The target is an RGS domain-containing protein from Osteoglossocephalai.

Target sequence: EEQLQKSLFTSGQLYKYSVASNILSLSLTLPASPRVAGLQAFRWFLRSEFSEENLAFWLACQDYRNTPEPKRATKALNIYSRFINSDAPQEVNLDGQTREALLGSQDEAAADVFDSAQQRIFTLMAKDSFPRFLRSSHCRDLLRAL

Starting binder sequence: MSEEEYEEEIEEEIEKRKKKIKKMIKEAKKLAKKLVKEEKNEEKKEVAEDIIHMLNFLRALIKAIDSFELLEKAEKLVEKFLEYLEEN

The predicted pose of the binder on its target:
Amino acid sequence: EEQLQKSLFTSGQLYKYSVASNILSLSLTLPASPRVAGLQAFRWFLRSEFSEENLAFWLACQDYRNTPEPKRATKALNIYSRFINSDAPQEVNLDGQTREALLGSQDEAAADVFDSAQQRIFTLMAKDSFPRFLRSSHCRDLLRAL
Amino acid sequence: MSEEEYEEEIEEEIEKRKKKIKKMIKEAKKLAKKLVKEEKNEEKKEVAEDIIHMLNFLRALIKAIDSFELLEKAEKLVEKFLEYLEEN
């Protein structure tokens, strides 16, 4: 089964766009992928492994960590609903202990509330998916496009 | 050479490589930030911003990498970023 997957590369829009999915054909037709540089190449690689939520979570936690106290509560709610809660559309794979600790801390707006979970997801990427990215055609294509 | 001395040399070389890559990242970020400020071509600005994001991510990741092979690949990636940034 082959399906054309439109890959979109627009300035400043790469990380906001999700590819409408008939993905088997896309993996076979490299030029259909948008030209990506930097972090977006790693994001595309993670999409091919169905683990994009790990990077998205890590980035959201970084942003939260750098958020002034008045705005933290809203961002925390977004992180829980998107990545942590049982019905989260992009639930990250945390061990039960870490997940339960986060759920118990939902009323907190401390800057460090997500630090432990962020580090665990970071470690997963650093020890597993990023090494695979560095060895991947996604990384090779990034090096060629530049 | 004893097994302990060999392991120390490996650890020292890994740390040397990490330090080199960190310096390269710092220089690449400096060039990319300058390009973002000064470049009028919006596409080139957005590529530079995406490179900054990867450099920040790599800076954090280098601490976790213990393999010469992976450090070499990370170094080549940063080196390619530097080449792009110096040309633009």

All structures, and the effect of every sequence change, are inferred from computational predictions rather than measured.

## Mutant 1: E43->M

The substitution E43->M leaves predicted affinity essentially unchanged from that of the starting design. E43, in the binder's second helix, has no persistent contact with the target, and the methionine only grazes target S33 and R35. Exchanging a charge for a flexible nonpolar chain probably matters little at such a peripheral site. The starting design remains the incumbent, the best design so far.

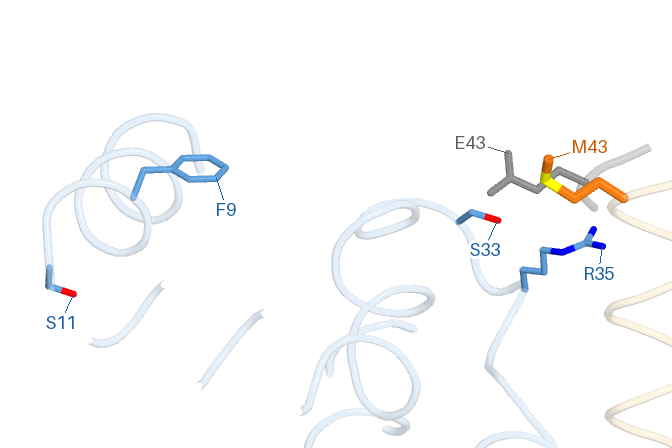
E43->M near target S33 and R35, with the old side chain in gray, the new one in orange and target residues in blue. Dashes in these pictures mark polar contacts in a single prediction; the description keeps to bonds found in a majority of the models.

## Mutant 2: I51->Q

I51->Q is computed to be neutral, and the incumbent is retained. The isoleucine, also in the second helix, lies in marginal contact with target G38, whereas glutamine forms a hydrogen bond to the backbone of target V36. At the same time, binder D50 loses its packing against target G38 and Q40 and its backbone hydrogen bond with L39. The gain and the losses may cancel.

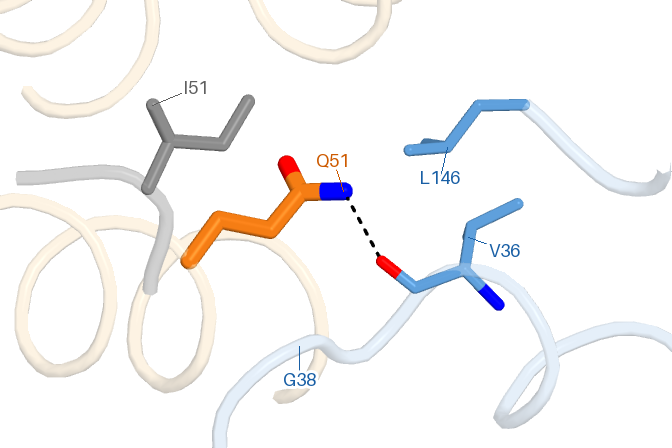
I51->Q beside target V36, G38 and L146.

## Mutant 3: F57->D

With F57->D, predicted affinity decreases sharply. In the incumbent, this phenylalanine projects from the second helix into a hydrophobic patch formed by target L39, F42, L55, W58, F122, M125 and F130. The mutant cannot be placed on the target with confidence. Aspartate is too short to cover the same surface, and its charge would be costly to bury among nonpolar groups, which likely explains the loss.

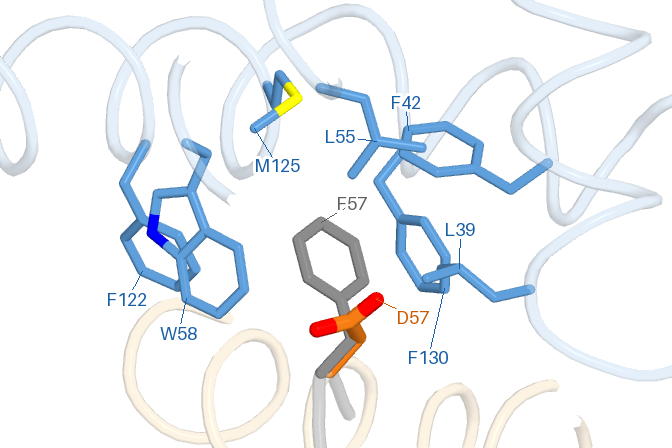
F57->D overlaid on the earlier pose, among target L39, F42, L55, W58, F122, M125 and F130.

## Mutant 4: L61->A

L61->A is computed to be favorable. The leucine, one helical turn beyond binder F57, packs against target F122, A126 and F130. Alanine keeps the contact with F130, gives up the other two and adds P131. A methyl group may let the second helix settle more comfortably against this part of the target, although the contacts alone do not establish why the smaller residue is preferred. This mutant becomes the incumbent, and A61 is carried forward.

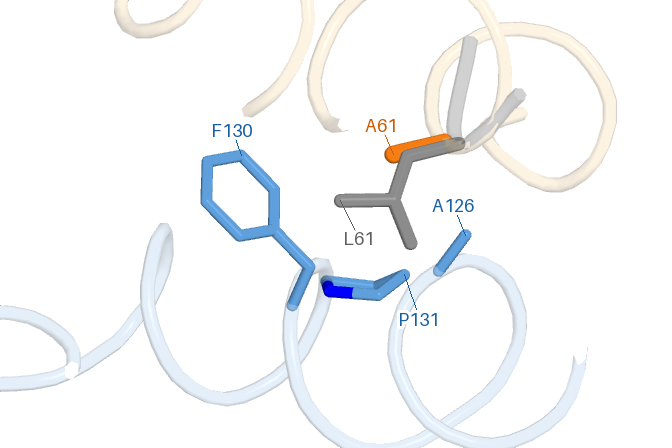
L61->A with target A126, F130 and P131, the old binder overlaid on the new pose.

## Mutant 5: A60->Y

For A60->Y, predicted affinity stays level with that of the new incumbent. Both alanine and tyrosine pack against target F122, and the mutant gains a contact between binder A64 and target A126. The much larger ring finds no additional partner of its own, suggesting that position 60 lies at an open edge of the hydrophobic patch. Alanine is kept.

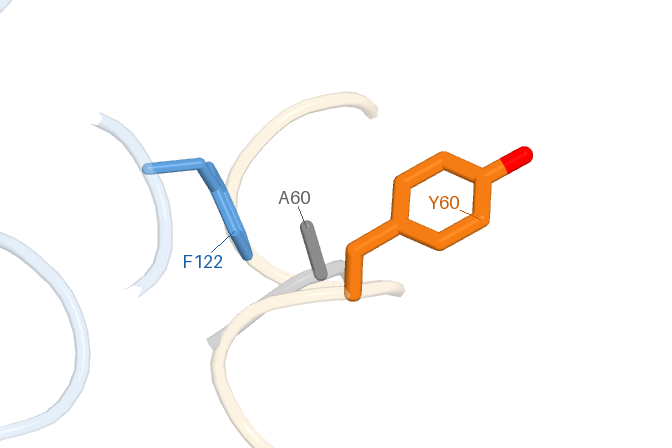
A60->Y next to target F122, the old binder overlaid on the new pose.

## Mutant 6: F81->A

The substitution F81->A is computed to be strongly unfavorable. F81, in the third helix, packs against target G38, L142 and L146 in the starting design but has no lasting target contact in the incumbent. The mutant adopts a different pose, in which A81 makes a backbone hydrogen bond with target Y15. Lost target contacts therefore do not explain the result. The ring may instead support the packing of the binder's own helices, a role that alanine is too small to fill.

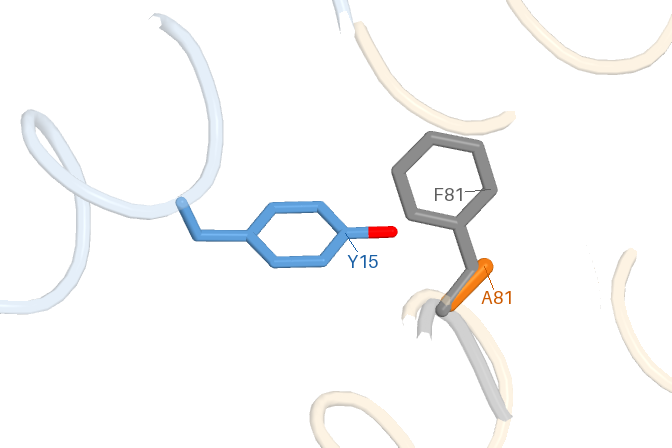
F81->A and target Y15, the old binder overlaid on the new pose.

## Mutant 7: Y84->W

Y84->W has no appreciable effect on predicted affinity. Neither the incumbent's tyrosine nor the tryptophan, near the end of the third helix, makes a consistent contact with the target. The larger aromatic group appears to be accommodated without being put to use, and the substitution is not retained.

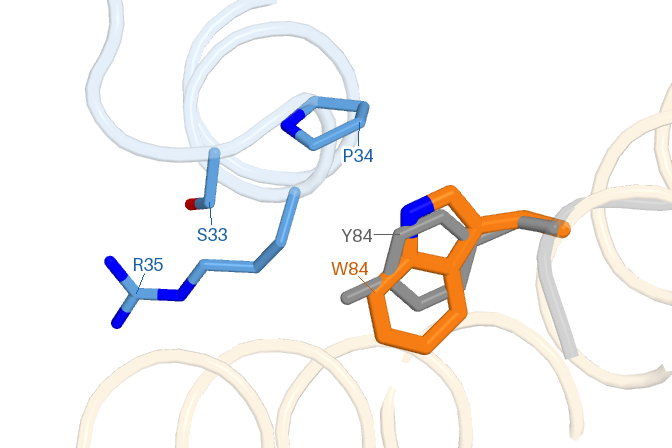
Y84->W in the vicinity of target S33, P34 and R35.

## Mutant 8: D50->Y

D50->Y brings a large decrease in predicted affinity. The aspartate, in the second helix, packs against target L39. Tyrosine contacts both L39 and Q40 and forms a hydrogen bond to the L39 backbone, but the pose shifts. Binder M54 gains target F42 while losing G38 and L39, and binder F57 loses target L55. The bulky ring seems to secure its own contacts at the expense of the seating of the helix as a whole.

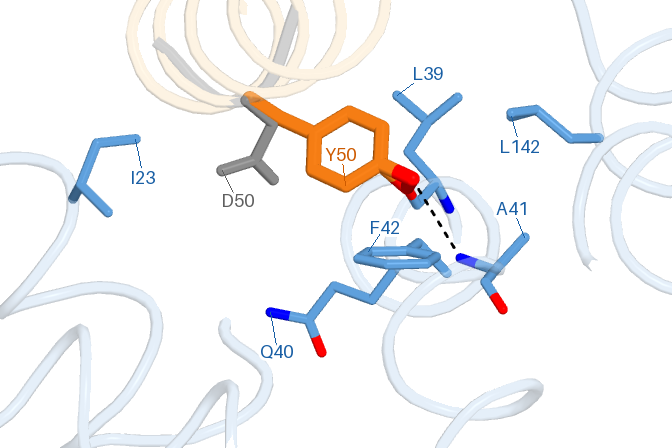
D50->Y with target L39, Q40, A41 and F42, the old binder overlaid on the new pose.

## Mutant 9: F81->L

With F81->L, predicted affinity is about the same as the incumbent's. Where the phenylalanine has no regular target partner, leucine lightly brushes target L146, and binder A64 gains packing against target K127. Set beside the alanine mutant, this suggests that position 81 needs hydrophobic bulk but not necessarily an aromatic ring. The incumbent keeps F81.

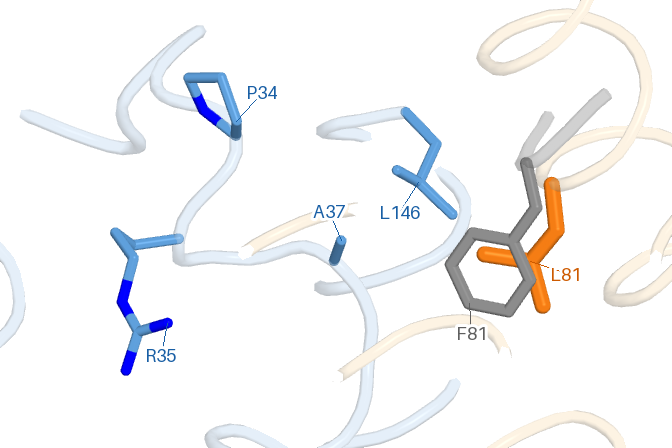
F81->L near target P34, R35, A37 and L146.

## Mutant 10: L58->Y

L58->Y is computed to be highly unfavorable. Binder L58, adjacent to F57 in the second helix, packs against target F130. In the mutant the pose shifts, and the tyrosine lies against target I23 and L26 instead. Binder D50 and M54 both lose target L39, and M54 also loses G38. A longer, rigid side chain with a polar tip probably cannot fit the space that leucine occupies beside F130.

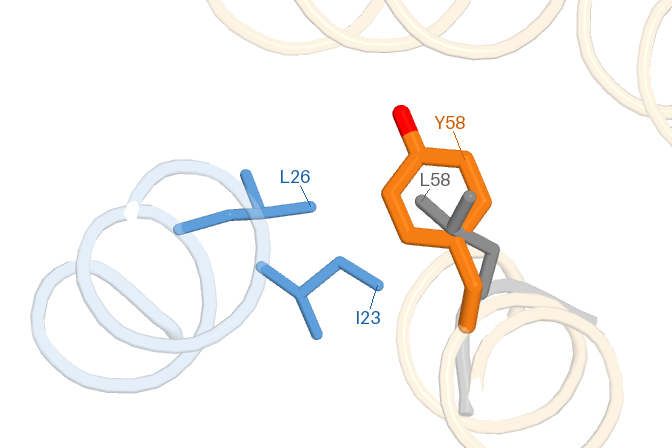
L58->Y with target I23 and L26, the old binder overlaid on the new pose.

## Mutant 11: F57->H

Under F57->H, predicted affinity decreases steeply. The incumbent's phenylalanine is surrounded by target F42, L55, W58, F122, M125, A126 and F130, whereas the histidine mutant yields no reliable binding pose. Histidine preserves a flat aromatic ring, but it is smaller and its nitrogens need hydrogen-bonding partners that this patch is poorly equipped to supply. As with aspartate, polarity and reduced size are the likely liabilities.

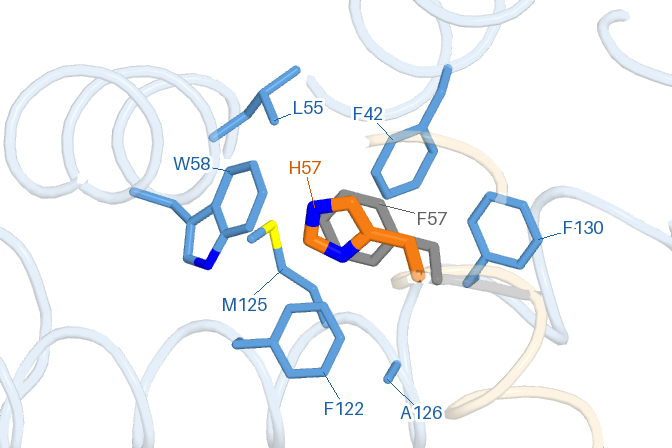
F57->H overlaid on the earlier pose, among target F42, L55, W58, F122, M125, A126 and F130.

## Mutant 12: V47->Y

The substitution V47->Y is computed to make little difference. Valine, in the second helix, packs against target V36, while tyrosine trades that contact for R35, A37 and L146. There is evidently room for a ring at this end of the interface, but reaching more target residues does not in itself raise predicted affinity. The incumbent stands.

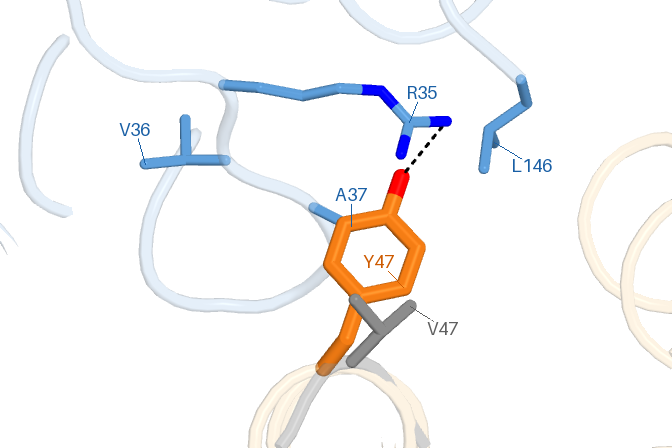
V47->Y beside target R35, V36, A37 and L146, the old binder overlaid on the new pose.

## Mutant 13: L58->K

L58->K causes a marked decrease in predicted affinity. The packing of binder L58 against target F130 gives way to a complex with no dependable pose. Lysine has a nonpolar stem, but it is unbranched and ends in a charge that is probably hard to accommodate here. Together with the tyrosine mutant, this points to a site that favors a compact, wholly nonpolar side chain.

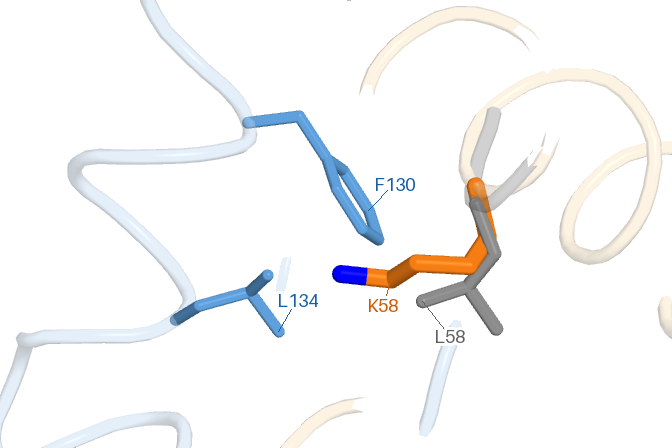
L58->K overlaid on the earlier pose, with target F130 and L134.

## Mutant 14: F57->W

F57->W is computed to be very unfavorable. Tryptophan retains the phenylalanine's contacts with target W58, F122, M125, A126 and F130, but not those with F42 and L55. The larger indole may be unable to enter the part of the patch that these two residues line. Since smaller polar residues also fare badly at position 57, the site appears to select for shape as well as hydrophobicity.

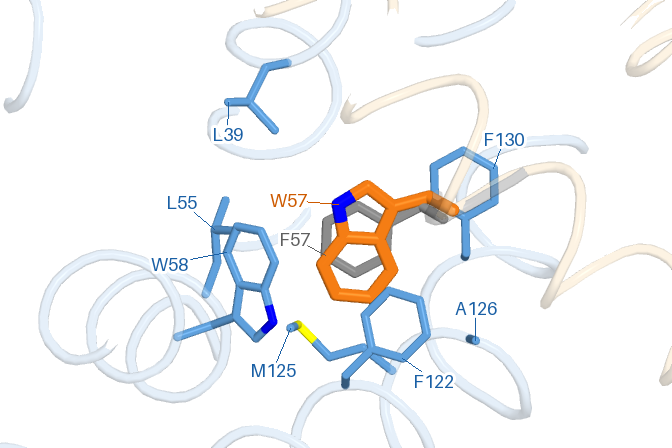
F57->W among target L39, L55, W58, F122, M125, A126 and F130.

## Mutant 15: L70->I

For L70->I, no meaningful change in affinity is predicted. The leucine, in the third helix, packs against target L134 and R135, and isoleucine keeps R135 while exchanging L134 for P131. Elsewhere, binder A64 gains target K127 and binder L77 loses target L143. The two isomers seem to offer comparable nonpolar surface, so that contacts are redistributed without net benefit. L70 is retained.

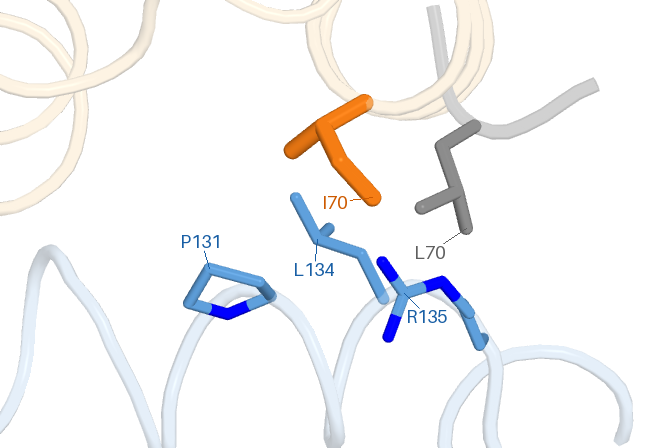
L70->I with target P131, L134 and R135.

## Mutant 16: F81->D

With F81->D, predicted affinity decreases. The incumbent's F81 has no stable target contact, while the aspartate forms hydrogen bonds with target Y15, including a backbone bond, in a different pose. The penalty is smaller than for alanine, perhaps because of this added polar interaction. Both small residues relocate the binder and only leucine matches phenylalanine, consistent with a need for hydrophobic bulk to maintain the original arrangement.

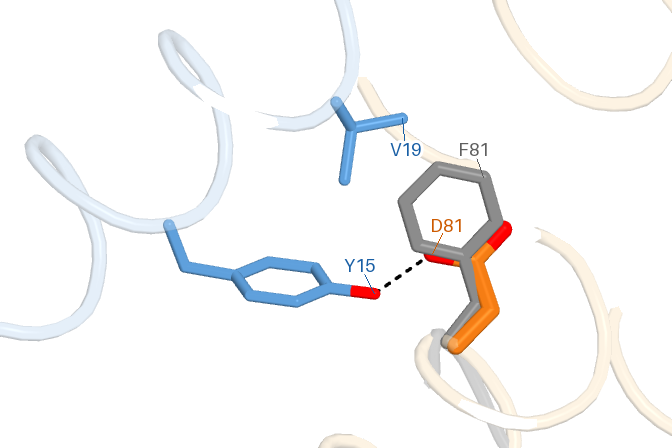
F81->D with target Y15 and V19, the old binder overlaid on the new pose.

## Mutant 17: H53->I

H53->I increases predicted affinity. In the incumbent, the histidine sits one helical turn before binder F57 and packs against target W58. Isoleucine preserves this contact and also reaches target L39. A branched aliphatic side chain is plausibly a better partner for these two hydrophobic residues than a polar imidazole, and it extends the nonpolar face around F57. The mutant becomes the incumbent, carrying I53 together with A61.

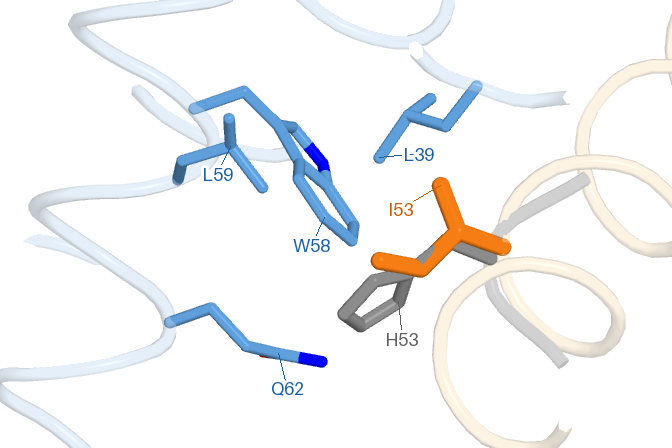
H53->I beside target L39, W58, L59 and Q62.

## Mutant 18: D50->G

D50->G is computed to be roughly neutral, so the incumbent is kept. Aspartate packs against target L39, whereas glycine makes only a glancing contact with it. The carboxylate thus appears to contribute little. Because removing the side chain is tolerated and tyrosine is not, the constraint at position 50 is more likely one of space than of charge.

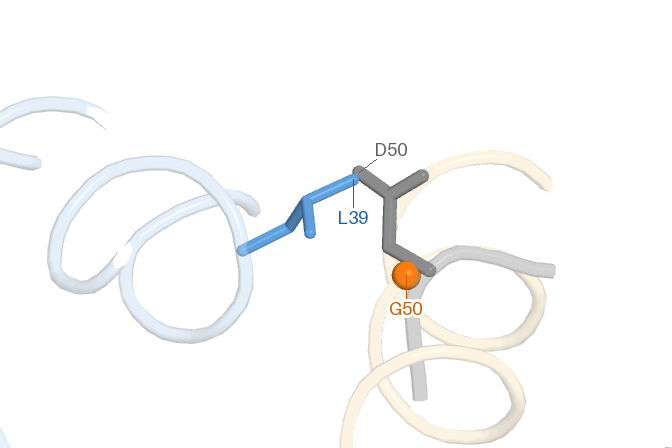
D50->G next to target L39.

## The resulting design and the target's preferences

The best design overall is mutant 17, which carries H53->I + L61->A. Its predicted affinity is far higher than that of the starting design, and its interface is modelled with confidence.

Final binder sequence: MSEEEYEEEIEEEIEKRKKKIKKMIKEAKKLAKKLVKEEKNEEKKEVAEDIIIMLNFLRAAIKAIDSFELLEKAEKLVEKFLEYLEEN

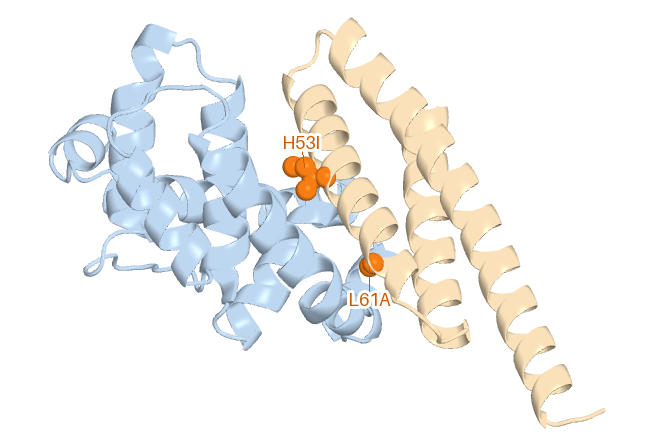
The whole final complex, with the target in pale blue, the binder in pale orange and the side chains at binder positions 53 and 61 as orange spheres.

The predictions favor a binder whose second helix presents a closely fitted nonpolar face. At its center, binder F57 packs against target F42, F122, M125, A126 and F130, and phenylalanine is much preferred to aspartate, histidine or tryptophan. Leucine is favored at binder position 58, against target F130, an aliphatic residue such as isoleucine at 53, against target L39 and W58, and a small residue such as alanine at 61. Binder M54 contacts target G38, L39, F42, F130 and F133, although no substitution tests its importance.

The third helix supplies a second set of contacts. Binder L70, for which isoleucine serves about as well, meets target L134 and R135, while the untested binder residues K76, L77 and K80 cover target L142, L143 and L146. Binder position 81 favors a large hydrophobic residue, phenylalanine or leucine, even without persistent target contact.

The changes to avoid, according to these predictions, are charge, polarity or extra bulk at binder positions 57 and 58, a large ring at 50, and a small or charged residue at 81. Binder positions 43, 47, 51, 60 and 84 tolerate the substitutions tried but gain nothing from them. Predicted affinity appears to depend more on the fit of the hydrophobic center than on additional contacts at its rim.